The target was a helix-turn-helix transcriptional regulator from Clostridium, possibly just one domain of the full protein. The site was a patch of helices and neighboring loops, mixing hydrophobic side chains with polar and acidic ones. The binder was a 124-residue nanobody.

Target sequence: MFSNLKTLRIDNSISVDQMKDLLGLKTKAAYYKKESGSVKFTLHEAKKISDFFKLSIEQIFFDSHVPNKNYNTII

Starting nanobody: QVQLQESGGGLVQTGGSLRLSCKASGRAFLIIAMAWSRQAPGKQREFVASIKWIIGQTYYSGSVKGRFTVSRDNAKETVYLQMNDLKPEDSAVYYCAAKVFSFRGGTLVREVYWGRGTQVTVSS

Predicted complex (target, then binder):
């Protein structure tokens, strides 16, 4: 499970369709399997995600402890 | 730590225009969204407009839709509010806010920061 990646996607309002298209995957299910950790990301895919978020691969795919708080403010 | 600096407030006549800016600065943060809120004397702070940083999606309160435009410059980490067709009811202190990821000891932490505000006064 790549918790930081999921958090980055959800908090930035990025759809699974956008992530699927970013990686050149055919289906949403293919992306979900990778994000869940059931299927590995390739190095090329990890680089695309890193460039997209402007974060290191380490920040996105490792050290996954991000507090899962619901921010109810309008911002 | 993130600091927000608003600018562009002032006095303007009804029907006039102003452009507000807010620059986010600091160390080791990633902007998720930026927003404008306002507070008139004796009233609660109310949402005006926001923009999701990466995708650029905008949101507006009903009272300003069609008259105000929020935008951003990613490279400058700056959000703008273009205010057209201003009305006396728009008079308020306008606050910038930012939702960010901060990096603390190698972890991502969600944080919200507010600016000090800039006064907008619309005369009749």
């Amino acid at each position: 499970m790549f918790s930081n990646l999921k958090t980055l996607r959800i908090d930035n309002s990025i759809s699974v369709d956008q992530m699927k298209d970013l990686l050149g995957l055919k289906t949403k299910a293919a992306y979900y399997k990778k994000e869940s950790g059931s299927v590995k990301f390739t190095l090329h895919e990890a680089k695309k995600i890193s460039d997209f978020f402007k974060l290191s691969i380490e920040q996105i795919f490792f050290d996954s402890h991000v507090p899962n708080k619901n921010y109810n403010t309008i911002i | 730590q993130v600091q927000l600096q608003e600018s562009g407030g002032g006095l303007v006549q009804t029907g006039g225009s102003l452009r507000l800016s807010c620059k986010a600065s600091g160390r080791a943060f990633l902007i998720i969204a930026m927003a404008w809120s306002r507070q008139a004397p004796g009233k609660q702070r109310e949402f005006v407009a926001s923009i999701k940083w990466i995708i650029g999606q905008t949101y507006y309160s009903g009272s300003v839709k069609g008259r105000f435009t929020v935008s951003r410059d990613n490279a400058k980490e700056t959000v703008y509010l273009q205010m057209n067709d201003l009305k006396p009811e728009d008079s308020a202190v306008y606050y910038c806010a930012a939702k960010v990821f901060s990096f603390r000891g190698g972890t991502l932490v969600r944080e919200v920061y507010w600016g000090r505000g800039t006064q907008v006064t619309v005369s009749s």

Numbering runs sequentially along each chain, with no antibody scheme. All structures and binding outcomes here were computed, and none was measured. Each step mutated the parent sequence, meaning the best design up to that point, and was compared with it.

## Step 1: positions 97 and 110

The CDR3 mutations p.Ala97Phe and p.Arg110Ile replaced an alanine touching target Ile75 and an arginine that formed a salt bridge with target Asp11 and lay against Asn68 and Tyr71. Computed binding went down, so the parent sequence stayed. The model could not place the variant reliably. Losing the charge pair was a plausible cause, though the bulky phenylalanine may have contributed.

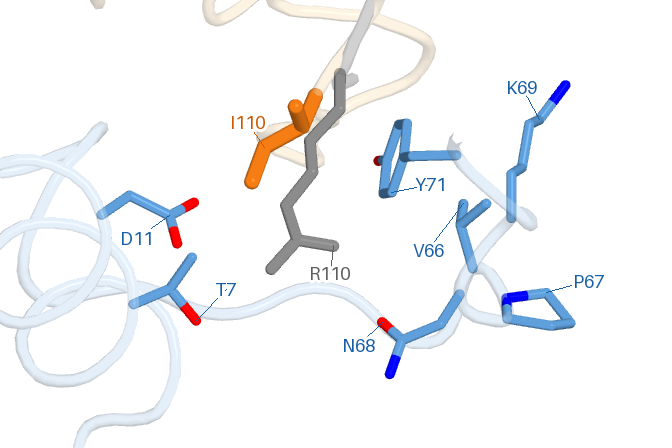
The p.Arg110Ile mutation near target Asp11, Asn68 and Tyr71, with the old side chain gray, the new one orange and target residues blue. These views use one predicted model apiece and draw its polar contacts as dashes; some don't hold up in repeat predictions, and the text doesn't count them.

## Step 2: positions 103 and 108

Also in CDR3, p.Phe103Leu altered a contact with target Leu55 and Gln59, and p.Leu108Ile one with target Asn4. The pair made a poorer predicted binder and was dropped. No trustworthy pose emerged, leaving no contacts to explain the result.

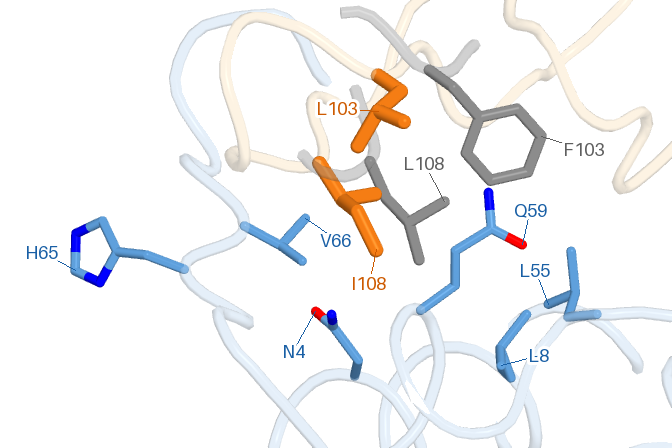
The p.Leu108Ile and p.Phe103Leu mutations with target Asn4, Leu8, Leu55 and Gln59.

## Step 3: positions 30 and 54

In CDR1, p.Leu30Tyr replaced a residue touching target Leu55. In CDR2, p.Ile54Val shortened one lying against target Asn12, Phe52 and Phe53. Predicted binding was about unchanged, and the parent sequence remained.

Tyr30 reached target Leu8, Phe53 and Leu55 and hydrogen-bonded to the Phe53 backbone. Val54 kept only Asn12, and binder Lys52 lost its hydrogen bond to the target Asp11 backbone. Gains and losses may have cancelled.

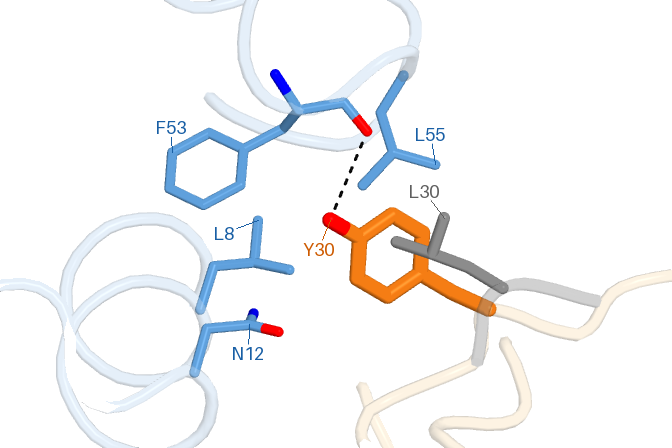
The p.Leu30Tyr mutation beside target Leu8, Phe53 and Leu55.

## Step 4: positions 30 and 108

Here p.Leu30Arg was paired with p.Leu108Ile, at the leucines touching target Leu55 and Asn4, respectively. The result was a predicted gain and became the parent sequence.

The pose shifted. Arg30 kept Leu55 and hydrogen-bonded to the target Lys54 backbone, while Ile108 extended its contacts to Thr7 and Leu8. The binder's Gly106 backbone bonded to Asn4, and its Phe101 traded Thr7 and Asp11 for Leu55. Branched isoleucine may have fitted the helix face better, but the mutations shared the credit.

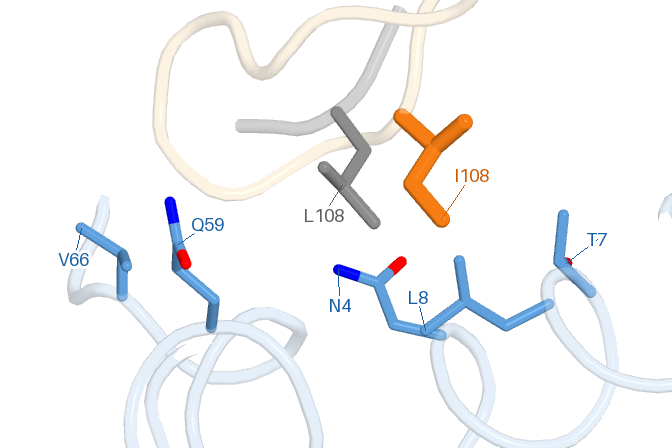
The p.Leu108Ile mutation with target Asn4, Thr7 and Leu8.

## Step 5: positions 54 and 55

The mutations p.Ile54Val and p.Ile55Tyr changed adjacent CDR2 isoleucines, the first against target Asn12, Phe52 and Phe53, the second against Ser13. Computed binding fell sharply, and neither was kept. With no dependable pose, I could only suspect that shrinking one side chain while enlarging its neighbor spoiled the loop's fit.

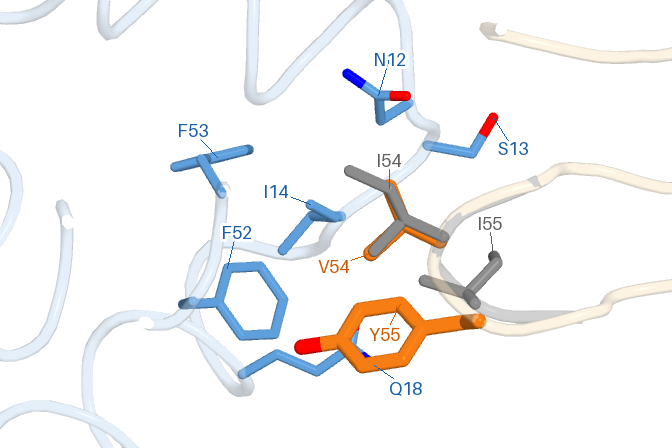
The p.Ile54Val and p.Ile55Tyr variant laid onto the earlier pose, near target Asn12, Ser13, Phe52 and Phe53.

## Step 6: position 101

A single CDR3 mutation, p.Phe101His, replaced a ring lying against target Leu8 and Leu55. The variant was a better predicted binder and took over as the parent sequence.

His101 kept Leu8 and both touched and hydrogen-bonded to target Asp11. As the pose moved, binder Ile54 gained target Ile14, while binder Lys52 left Ser13 and Phe103 left Gln59. A compact polar ring probably suited a spot where a leucine sat beside a carboxylate.

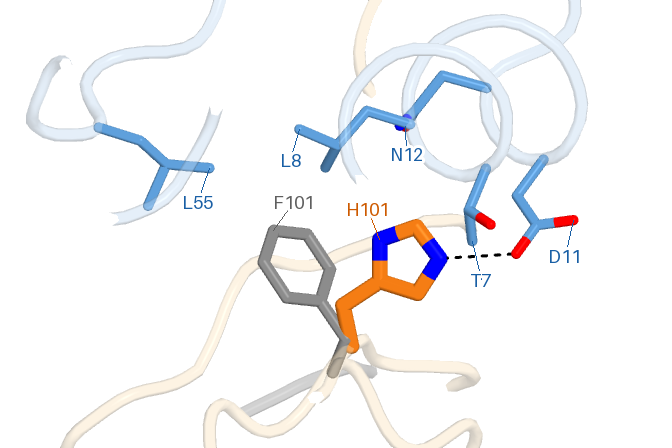
The p.Phe101His mutation with target Leu8, Asp11 and Leu55.

## Step 7: positions 103 and 110

Tyrosines entered through p.Phe103Tyr, at the contact with target Leu55, and p.Arg110Tyr, at the salt bridge with target Asp11. By the model, this design was far less likely to bind, and it was discarded. Tyr103 touched Gln59 instead of Leu55, and Tyr110 lay against target Tyr71. Giving up both a hydrophobic contact and the charge pair likely explained the drop.

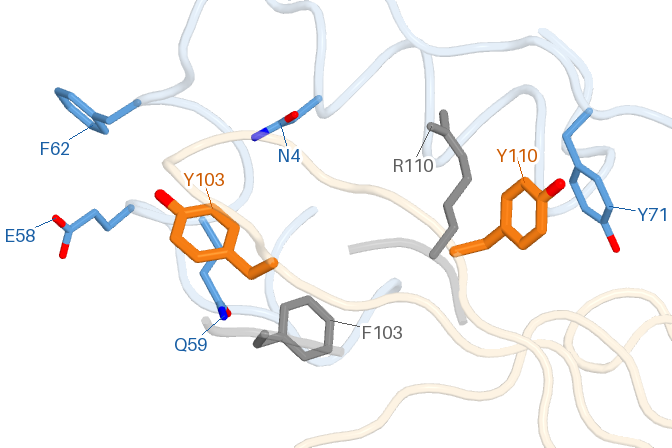
The p.Arg110Tyr and p.Phe103Tyr mutations near target Gln59 and Tyr71, with the old binder laid onto the new pose.

## Step 8: positions 55 and 103

This step combined p.Ile55Thr, at the contact with target Ser13, and p.Phe103Tyr, at the contact with target Leu55. A large predicted loss left the parent sequence in place.

Thr55 only grazed target Asn12, Ser13 and Ile14, and binder Ile54 lost Ile14. Tyr103 still touched Leu55. The smaller, polar threonine may have loosened CDR2, although the tyrosine's added hydroxyl could also have been costly.

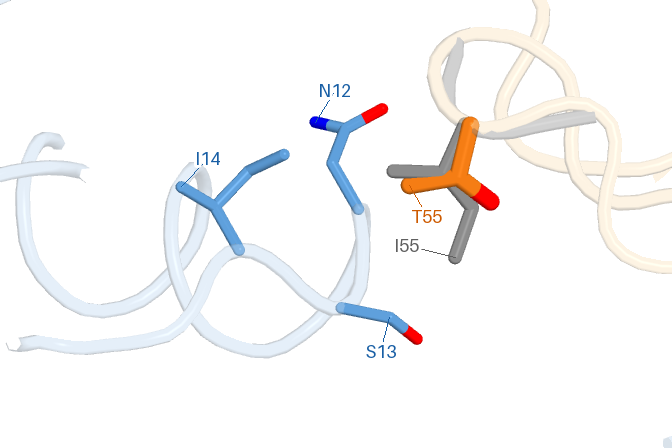
The p.Ile55Thr mutation near target Asn12, Ser13 and Ile14, with the old binder laid onto the new pose.

## Step 9: positions 101 and 108

With p.His101Tyr and p.Ile108Phe, larger rings replaced the histidine touching target Leu8 and Asp11 and the isoleucine along target Asn4, Thr7 and Leu8. Computed binding declined, so both were set aside.

Tyr101 preserved the histidine's contacts, hydrogen bond included, while Phe108 lost Thr7. Binder Lys52 regained the Asp11 backbone and Phe103 regained Gln59. These contacts did not clearly explain the loss, though added bulk was a candidate.

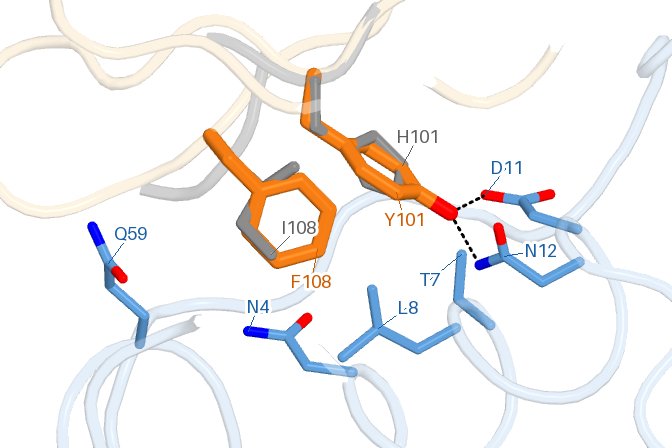
The p.Ile108Phe and p.His101Tyr mutations near target Asn4, Thr7, Leu8 and Asp11, with the old binder laid onto the new pose.

## Step 10: positions 32 and 52

In CDR1, p.Ile32Val trimmed a residue against target Asp11, while in CDR2, p.Lys52Met replaced a lysine that by then only brushed target Asp11 and Ser13. Computed binding went up, and both entered the parent sequence.

In a shifted pose, Val32 kept Asp11 and Met52 settled against target Asn12. Exchanging an underused charge for a flexible, nonpolar chain may have helped, but neither mutation was tested alone.

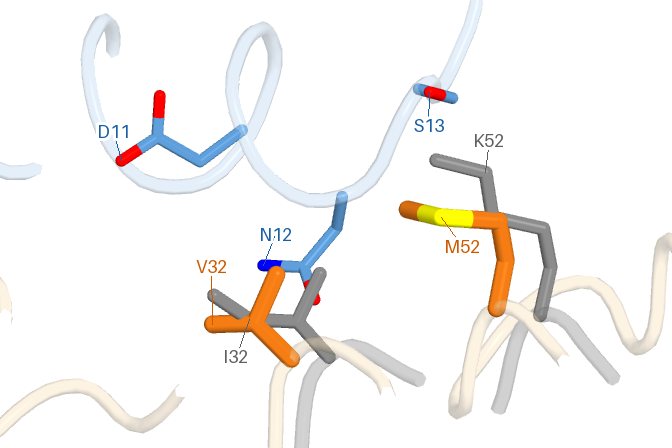
The p.Ile32Val and p.Lys52Met mutations with target Asp11, Asn12 and Ser13.

## Step 11: positions 29 and 30

In CDR1, p.Phe29Leu changed a residue with no consistent target contact, and p.Arg30Asn replaced the arginine that touched target Leu55 and bonded to the Lys54 backbone. The model rated this variant more likely to bind, making it the parent sequence.

Leu29 likewise made no lasting contact, and Asn30 kept only Leu55. In CDR3, the Gly105 backbone gained a hydrogen bond to target Ser64. The local contacts did not explain the gain, so the effect may have been indirect.

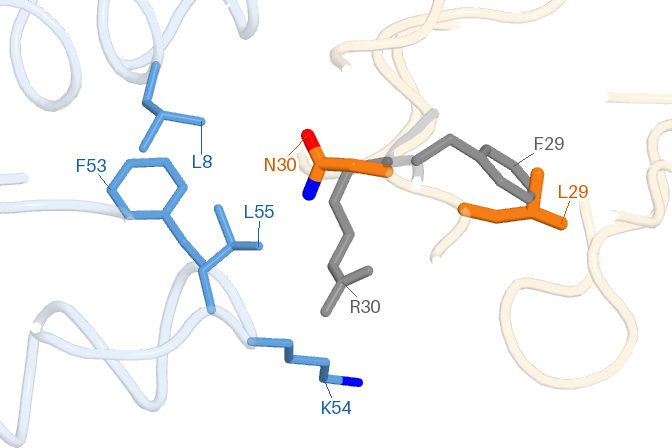
The p.Arg30Asn and p.Phe29Leu mutations near target Lys54 and Leu55.

## Step 12: positions 55 and 107

The mutation p.Ile55Leu altered the contact with target Ser13, and p.Thr107Arg replaced a CDR3 threonine that skimmed target Asn4 and Ser64. Computed binding held about level, and the parent sequence stood.

Leu55 took up target Ile14 as binder Ile54 lost it, and binder Gln57 bonded to the Ser13 backbone. Arg107 merely brushed target Asn4 and Asp63. The contacts seemed to have been redistributed without net benefit.

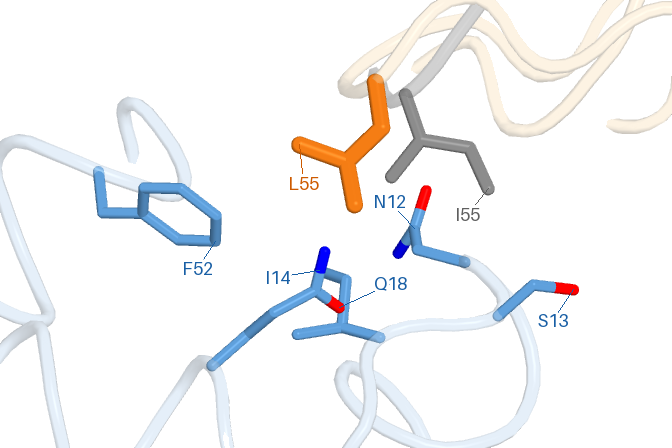
The p.Ile55Leu mutation with target Ser13 and Ile14.

## Step 13: positions 101 and 107

Next, p.His101Arg replaced the ring touching target Leu8 and bonding to Asp11, alongside p.Thr107Ser at the fringe near target Asn4 and Ser64. This was a much poorer predicted binder and was not retained. Its placement was too uncertain to read contacts. I suspected the long arginine was a bad substitute for a compact ring, but the serine was not ruled out.

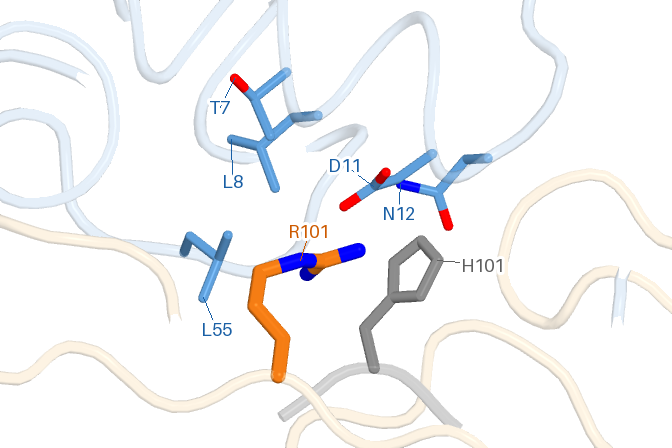
The p.His101Arg mutation near target Leu8 and Asp11.

## Step 14: positions 30 and 103

The reversion p.Asn30Arg came with p.Phe103Leu. Both old residues touched target Leu55, and Phe103 was again touching Gln59. Predicted binding dropped steeply, and the pair was rejected.

Arg30 kept Leu55 without recovering its earlier backbone bond, while Leu103 held only Gln59. Leucine was perhaps too small to span both partners, though the reversion may also have cost something.

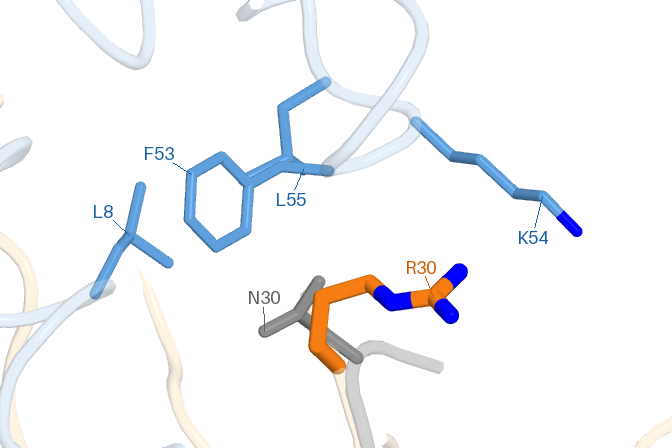
The p.Asn30Arg mutation with target Lys54 and Leu55.

## Step 15: positions 103 and 110

This time p.Phe103Leu accompanied p.Arg110Phe, changing the contact with target Leu55 and Gln59 and the salt bridge with target Asp11. The predicted loss was large, and the parent sequence was kept. Leu103 scarcely reached Gln59, and Phe110 made only glancing contact with target Asp11, Asn70 and Tyr71. Neither replacement appeared able to do its predecessor's job.

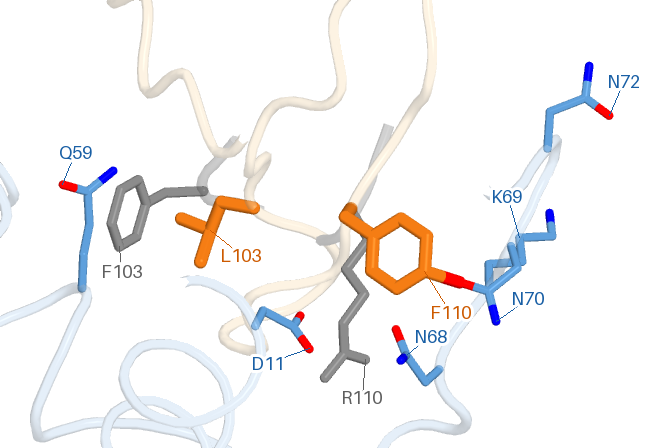
The p.Arg110Phe and p.Phe103Leu mutations near target Asp11, Gln59 and Asn70, with the old binder laid onto the new pose.

## Step 16: positions 54 and 106

Positive charges came from p.Ile54Arg and p.Gly106Lys. The isoleucine had nestled among target Asn12, Ile14, Phe52 and Phe53, and the CDR3 glycine's backbone had bonded to target Asn4 and Ser64. Computed binding went far down, and both were abandoned.

Arg54 kept the phenylalanines and bonded to the Phe52 backbone but lost Asn12 and Ile14. Lys106 kept the Asn4 bond and touched target Asp63, yet neither it nor binder Gly105 now bonded to Ser64. A charge in a greasy patch and a disturbed glycine loop were both plausible causes.

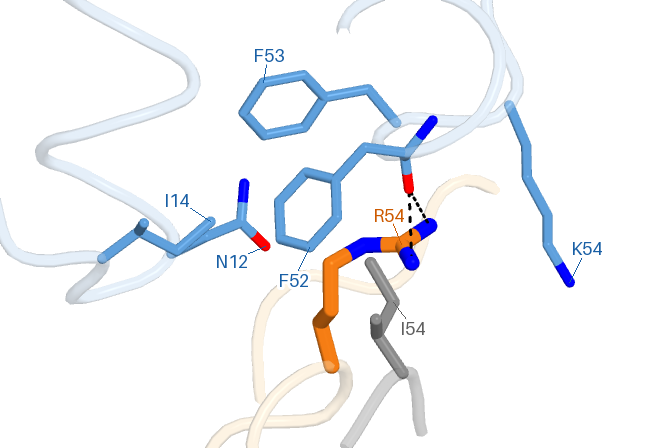
The p.Ile54Arg mutation with target Asn12, Ile14, Phe52 and Phe53.

## Step 17: position 101

On its own, p.His101Trp enlarged the ring at target Leu8 and Asp11. The variant was much less likely to bind, by the model, and was dropped.

Trp101 retained both contacts and the hydrogen bond, but the binder's Ile108 backbone lost its bond to target Asn4. The indole probably displaced the rest of CDR3, suggesting that size mattered here as well as hydrogen bonding.

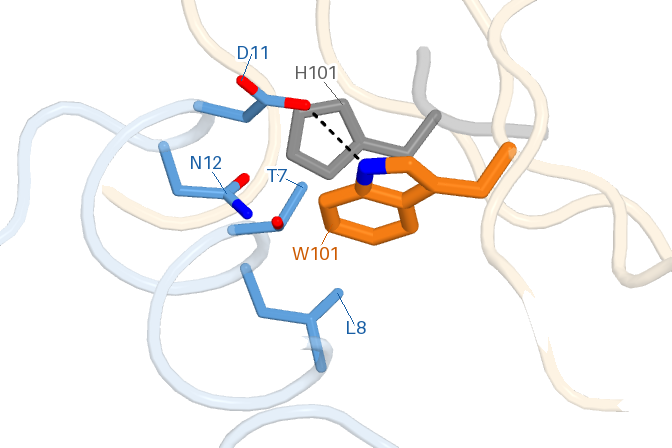
The p.His101Trp mutation with target Leu8 and Asp11.

## Step 18: position 107

Tested alone, p.Thr107Arg replaced the threonine skimming target Asn4 and Ser64. There was no appreciable predicted change, and the parent sequence stayed. Arg107 again only grazed Asn4 and Asp63, forming no salt bridge. This side chain seemed peripheral, which also implied that p.Ile55Leu had been roughly neutral in step 12.

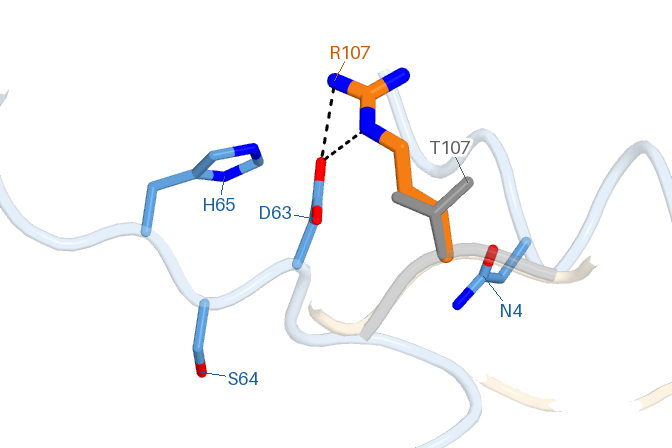
The p.Thr107Arg mutation near target Asn4, Asp63 and Ser64.

## Step 19: positions 54 and 55

The mutation p.Ile54Val shortened the residue among target Asn12, Ile14, Phe52 and Phe53, while p.Ile55Phe enlarged the one at target Ser13. The outcome was a predicted loss, so neither was adopted.

Val54 kept only Asn12, and Phe55 reached target Ile14, Gln18 and Phe52. Binder Gly105 lost its bond to target Ser64. The new ring apparently did not make up for what the isoleucines had provided.

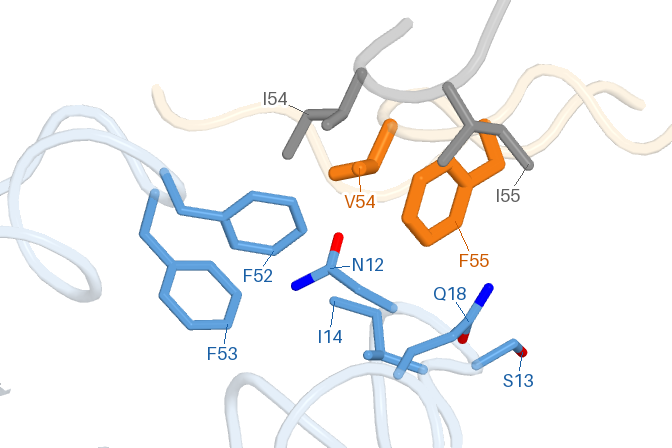
The p.Ile54Val and p.Ile55Phe mutations with target Asn12, Ile14, Gln18 and Phe52.

## What the predictions favored

The best design came from step 11. It carried p.Phe29Leu, p.Leu30Asn, p.Ile32Val, p.Lys52Met, p.Phe101His and p.Leu108Ile, and was a far better predicted binder than the start, with a confidently modelled interface.

Final nanobody: QVQLQESGGGLVQTGGSLRLSCKASGRALNIVAMAWSRQAPGKQREFVASIMWIIGQTYYSGSVKGRFTVSRDNAKETVYLQMNDLKPEDSAVYYCAAKVHSFRGGTIVREVYWGRGTQVTVSS

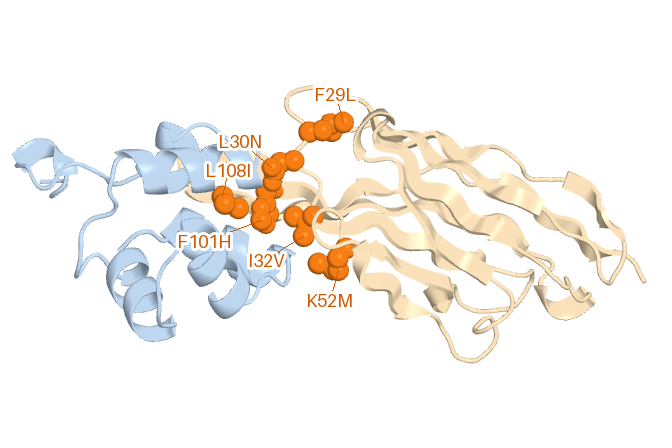
The whole final complex, with the target pale blue, the binder pale orange and side chains differing from the start as orange spheres.

Around target Asp11, the predictions favored a compact, hydrogen-bonding histidine at binder position 101, the only gain traced to a single mutation, and a salt bridge from binder Arg110. They also favored binder Phe103 across target Leu55 and Gln59, Ile108 along target Asn4, Thr7 and Leu8, and glycines at 105 and 106, whose backbones together engaged target Ser64 and Asn4.

In CDR2, the model preferred Ile54 against the target's Ile14, Phe52 and Phe53, with isoleucine or leucine at 55. Binder Met52 and Val32 covered target Asn12, and Asn30 met target Leu55. Position 107 tolerated arginine without benefit.

The clearest thing to avoid was tryptophan at binder position 101. Replacing Phe103 or Arg110, adding positive charge at 54 and 106, or putting threonine or an aromatic ring at 55 also accompanied predicted losses, though always in paired mutations that left individual blame uncertain.